Editing an antibody against excinuclease ABC subunit B

The target is excinuclease ABC subunit B from Paracoccaceae, possibly a single domain of it: MLPLAFLVACATPQERCIAVASKDLRVVRALISETEGNLERGYAIRQDTVPNFTMSFCNQNGALTTCLNQTTTTVDKPVVIDFAAERKNLKELRTKERELGQRATVAAQQCQADYP

The starting binder is an antibody Fv: VH: EVQLVESGPALVKPTQTLTLTCSFSGFSATDPVFRMSWIRQPPGKALEWLALIQSVNGQDYITYSSSLKTRLTISKDTSKSQVVLTMTNMDPVDTATYYCARLAADVKVGASYFDLWGRGTLVTVSS VL: QPVLTQPPSASGTPGQRVTISCSGSSSNIGGGSVSWYQQVPGTAPKLLIYGNSNRASGVPDRFSGSKSATSASLAISGLQSEDEADYYCAARDFSEDDSDVFGGGTKLTVL

At the site, the target's helices supply Leu39, Glu40, Arg41, Phe83 and Arg87, while its strands and loops supply Gly42, Tyr43, Ile45, Pro78 and Val80. Antibody residues carry a heavy-chain or light-chain label, and all others are the target's. Numbering runs sequentially along each chain. The structures and binding outcomes here are predictions, with no measurements behind them. Each variant is built on the best design so far, the incumbent, and compared with it.

1. Problem: In CDR-L3, light-chain Phe94 rests against Leu39, while light-chain Asp98 touches Phe83 and forms a salt bridge with Arg87. What do F94L and D98A do? Solution: They bring a predicted gain, and both are carried forward. Leucine still meets Leu39 and alanine still meets Phe83, while CDR-H3 gains hydrogen bonds to Arg41 and gives up some contact with Glu40. The lost salt bridge appears dispensable, though neither edit can be credited alone.

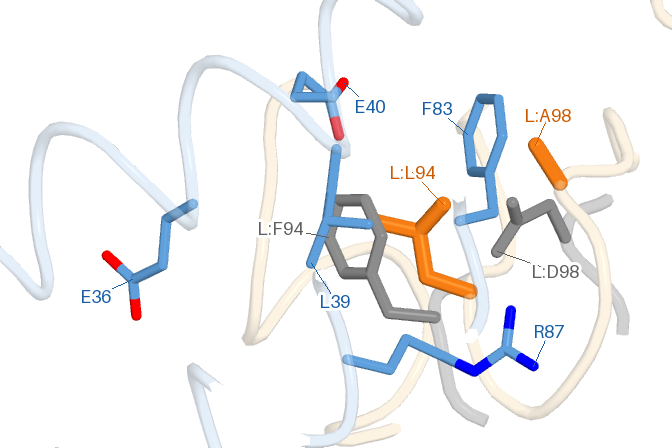
Light-chain F94L and D98A near Leu39, Phe83 and Arg87, with old side chains gray, new ones orange and target residues blue. These views use one predicted model apiece and draw its polar contacts as dashes; some don't hold up in repeat predictions, and the text doesn't count them.

2. Problem: Heavy-chain Gly110 in CDR-H3 grazes Gly37, Glu40 and Arg41, and light-chain Arg92 in CDR-L3 lies against Glu40, hydrogen-bonding to its backbone. How do G110M and R92T fare? Solution: The predicted loss is large. The variant cannot be placed reliably on the target, so its contacts are unknown. Methionine may crowd the helix, but either edit could be responsible.

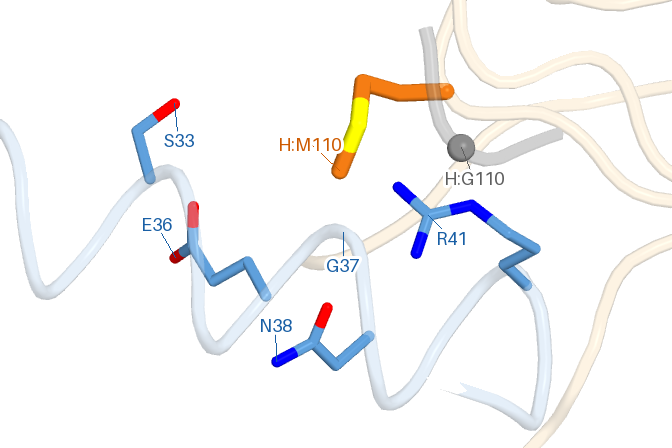
Heavy-chain G110M, overlaid on the earlier design's pose, near Gly37, Asn38 and Arg41.

3. Problem: Light-chain Gly32 in CDR-L1 only brushes Glu40. What follows from G32M? Solution: A predicted gain makes this variant the incumbent. Methionine lies against Glu36 and Glu40, and several heavy-chain contacts shift. Glutamate has a nonpolar stretch below its charged tip, and a flexible hydrophobic side chain probably covers surface there that glycine cannot reach.

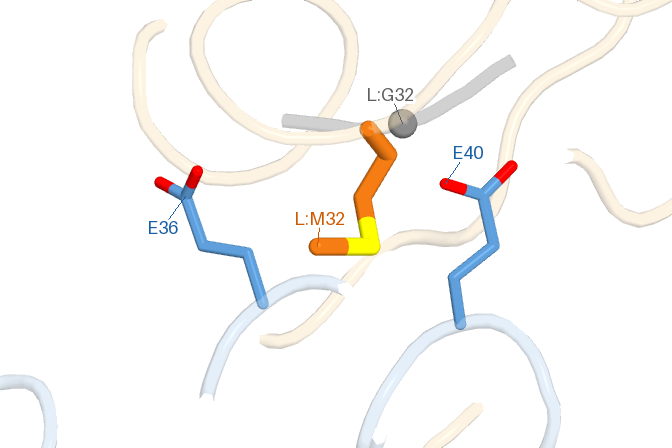
Light-chain G32M beside Glu36 and Glu40.

4. Problem: Heavy-chain Tyr61 in CDR-H2 sits against Phe83. What does Y61W change? Solution: Predicted binding is about the same, and the incumbent stays. Tryptophan also meets Phe83, while elsewhere light-chain packing grows and heavy-chain hydrogen bonds to Glu40 disappear. Either aromatic ring seems adequate here.

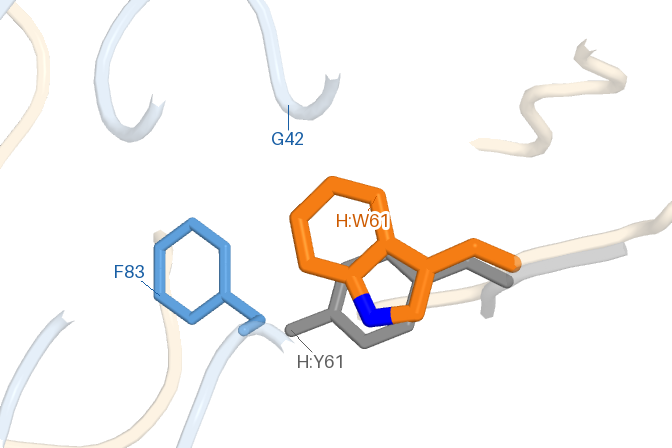
Heavy-chain Y61W with Gly42 and Phe83.

5. Problem: Heavy-chain Gly110 skims Glu40, and light-chain Met32 covers Glu36 and Glu40. What happens with G110K and M32G? Solution: The pair gives a predicted loss. Lysine hydrogen-bonds to the target's Ser33 and touches Gly37, but the methionine's packing is gone. Undoing the earlier G32M gain plausibly explains the result, leaving lysine's own effect unclear.

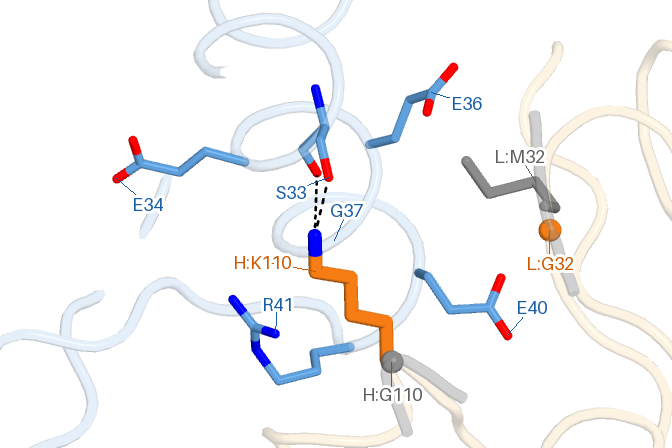
Heavy-chain G110K and light-chain M32G along the target's Ser33, Glu36, Gly37 and Glu40.

6. Problem: Light-chain Arg92 now hydrogen-bonds to the backbones of Leu39 and Glu40. How does R92V compare? Solution: The prediction is essentially unchanged, so the edit is set aside. Valine nestles against Glu40, and heavy-chain Val107 reaches Asp76 and Pro78. New packing may roughly offset the lost hydrogen bonds.

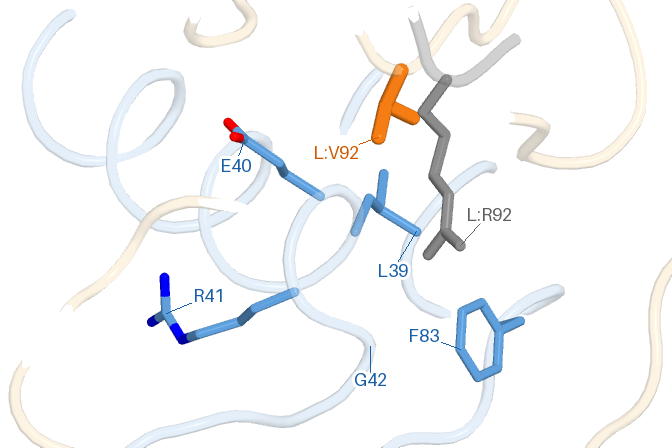
Light-chain R92V near Leu39, Glu40 and Arg41.

7. Problem: Heavy-chain Pro32 in CDR-H1 makes glancing contact with Pro78. What is the effect of P32S? Solution: Predicted binding holds level, and proline stays. Serine is just as peripheral, which suggests that this position contributes little.

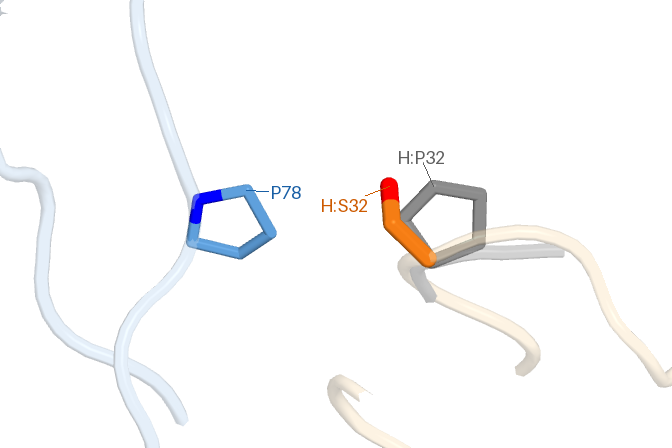
Heavy-chain P32S beside Pro78.

8. Problem: Heavy-chain Ala111 in CDR-H3 hardly reaches Glu40, and light-chain Arg92 bonds to the Leu39 and Glu40 backbones. What comes of combining A111L with R92V? Solution: The result is a predicted gain, and both edits join the incumbent. Valine again meets Glu40, and heavy-chain Val107 adds Tyr43 as well as Asp76 and Pro78. Since R92V alone is neutral, leucine appears to make the difference, by itself or with the valine. It scarcely touches the target, so it may act by shaping CDR-H3.

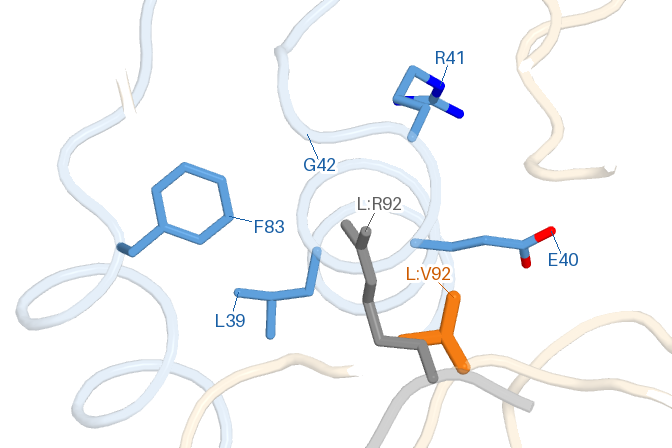
Light-chain R92V with Leu39, Glu40 and Phe83.

9. Problem: The backbone of heavy-chain Gly110 now hydrogen-bonds to Arg41. What does G110D do? Solution: This single edit causes a large predicted loss. Despite its opposite charge, aspartate only grazes Arg41. The backbone bond disappears, and heavy-chain Val107 leaves Tyr43 and Ile45. The loop probably needs glycine's small size or backbone freedom to settle here.

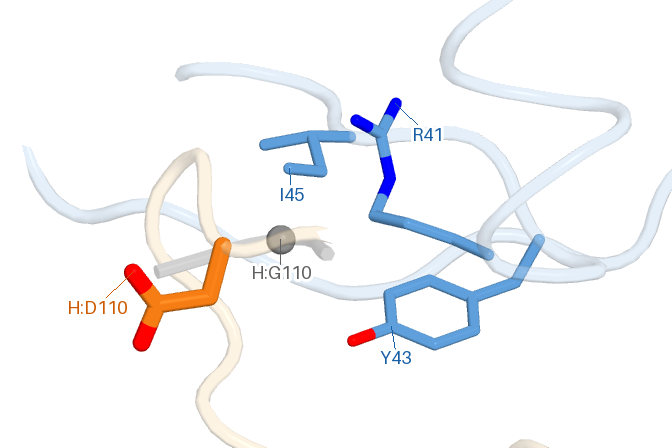
Heavy-chain G110D near Arg41, Tyr43 and Ile45.

10. Problem: Heavy-chain Gln59 in CDR-H2 leans on Val80, and light-chain Asp97 in CDR-L3 lies just within reach of Arg87. Where do Q59F and D97K lead? Solution: They lead to a large predicted loss. Phenylalanine and lysine keep the same partners, so the contacts offer no explanation. Repulsion between lysine and Arg87 is one possibility, and a poorly fitting ring is another.

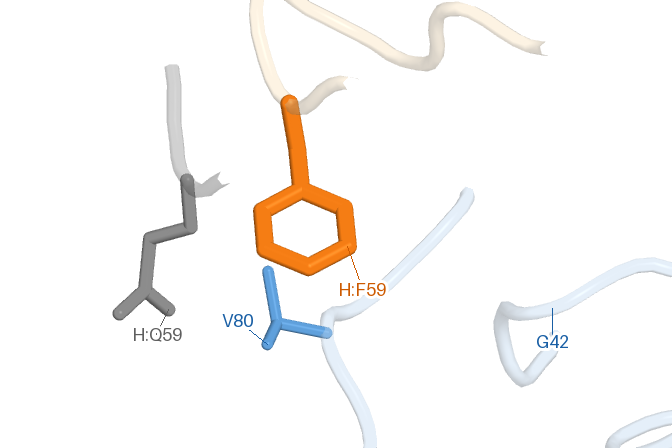
Heavy-chain Q59F with Gly42 and Val80.

11. Problem: Heavy-chain Asn57 in CDR-H2 hydrogen-bonds to the Pro78 backbone, while heavy-chain Leu111 brushes Glu40. What about N57S with L111G? Solution: A large predicted loss follows. The shorter serine misses the Pro78 bond. Glycine gains a backbone bond to Glu40, but CDR-H3 loses packing against Tyr43 and Pro78 and a bond to Arg41. Both edits may loosen the heavy chain's hold.

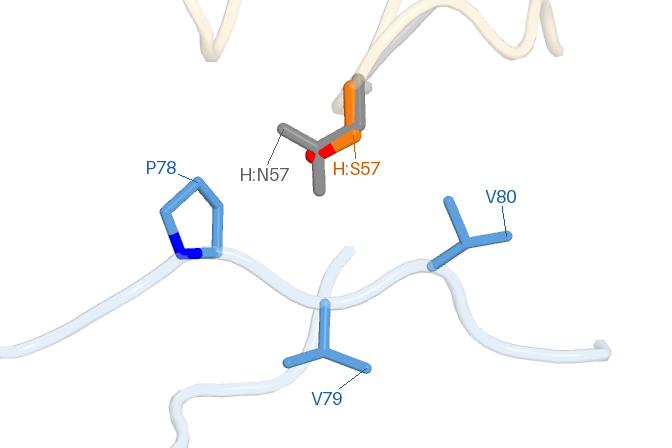
Heavy-chain N57S beside Pro78, Val79 and Val80.

12. Problem: Heavy-chain Lys108 in CDR-H3 lightly touches Asp76, as light-chain Gly31 in CDR-L1 does Glu36. How do K108G and G31F perform? Solution: The variant suffers a large predicted loss. Phenylalanine adds packing against Glu36 and glycine stays near Asp76, so the contacts do not account for it. Lost charge attraction or altered loop shape could contribute.

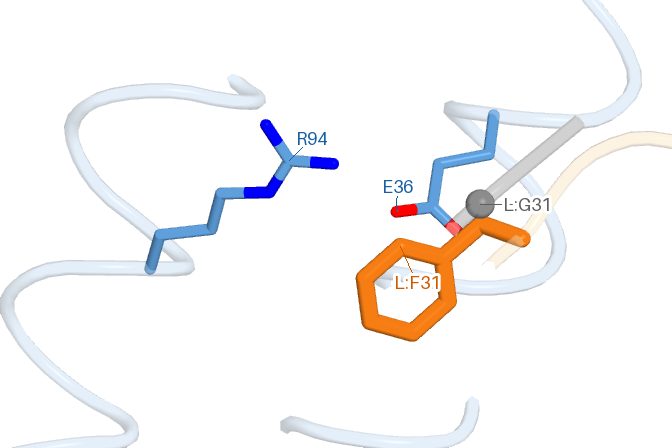
Light-chain G31F with the target's Glu36 and Arg94.

13. Problem: Heavy-chain Arg35 in CDR-H1 lies against Arg41 and bonds to its backbone. Light-chain Leu94 touches Leu39 and makes a backbone hydrogen bond to Arg87. What do R35H and L94I yield? Solution: They yield a predicted loss. Isoleucine preserves leucine's contacts and adds packing with Arg87, whereas histidine makes no lasting contact and heavy-chain Gln54 loses its bond to Gly42. R35H is the likelier cause, though it is not tested alone.

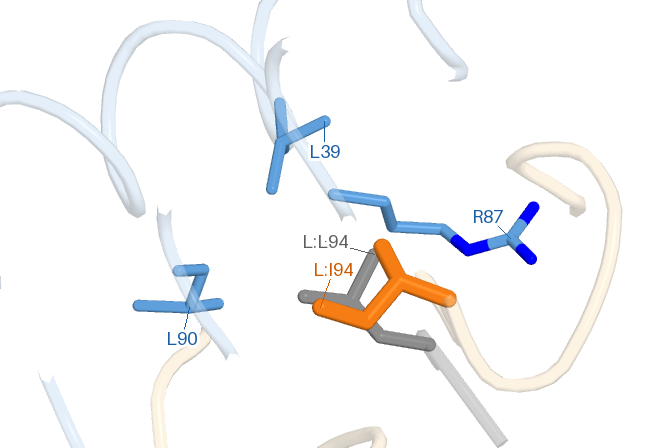
Light-chain L94I among Leu39, Arg87 and Leu90.

14. Problem: Heavy-chain Gly110 bonds through its backbone to Arg41, and light-chain Val92 rests on Glu40. What results from G110R and V92P? Solution: The outcome is a predicted loss. Proline keeps the Glu40 contact, but arginine loses the Arg41 bond. This fits a preference for glycine, although proline could also strain CDR-L3.

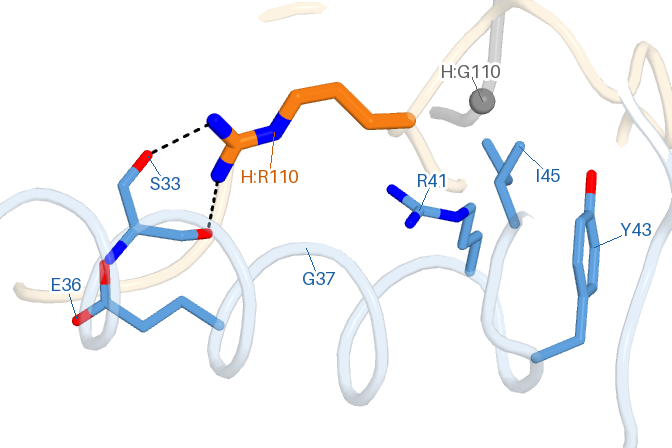
Heavy-chain G110R near Gly37, Arg41 and Tyr43.

The best design is variant 8, a large predicted gain over the start, with a confidently modelled interface. It carries heavy-chain A111L and light-chain G32M, R92V, F94L and D98A: VH: EVQLVESGPALVKPTQTLTLTCSFSGFSATDPVFRMSWIRQPPGKALEWLALIQSVNGQDYITYSSSLKTRLTISKDTSKSQVVLTMTNMDPVDTATYYCARLAADVKVGLSYFDLWGRGTLVTVSS VL: QPVLTQPPSASGTPGQRVTISCSGSSSNIGGMSVSWYQQVPGTAPKLLIYGNSNRASGVPDRFSGSKSATSASLAISGLQSEDEADYYCAAVDLSEDASDVFGGGTKLTVL

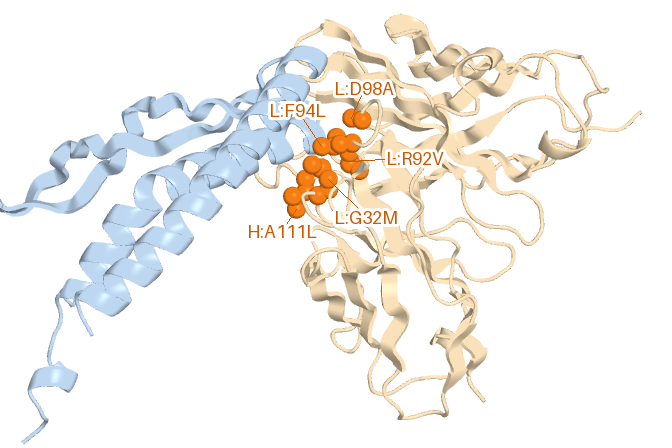
The final complex, with the target pale blue, the binder pale orange and side chains that differ from the start as orange spheres.

The predictions favor a binder that covers the patch formed by Tyr43, Ile45, Pro78 and Val80 with compact hydrophobic side chains, here heavy-chain Val33, Val56 and Val107. Around them, heavy-chain Arg35, Gln54 and Asn57 supply polar groups long enough to reach the target's backbone, and an aromatic ring at heavy-chain position 61 meets Phe83. Along the helix bearing Glu36, Leu39 and Glu40, the favored design uses nonpolar light-chain Met32, Val92 and Leu94, with a hydrogen bond from light-chain Ser33.

In CDR-H3, the predictions favor heavy-chain Gly110 followed by leucine, and they argue against replacing that glycine, most clearly with aspartate. Paired edits suggest more tentatively that a design should avoid shortening heavy-chain Arg35 or Asn57, and should keep the charges facing Asp76 and Arg87. An added contact is not enough by itself to produce a predicted gain.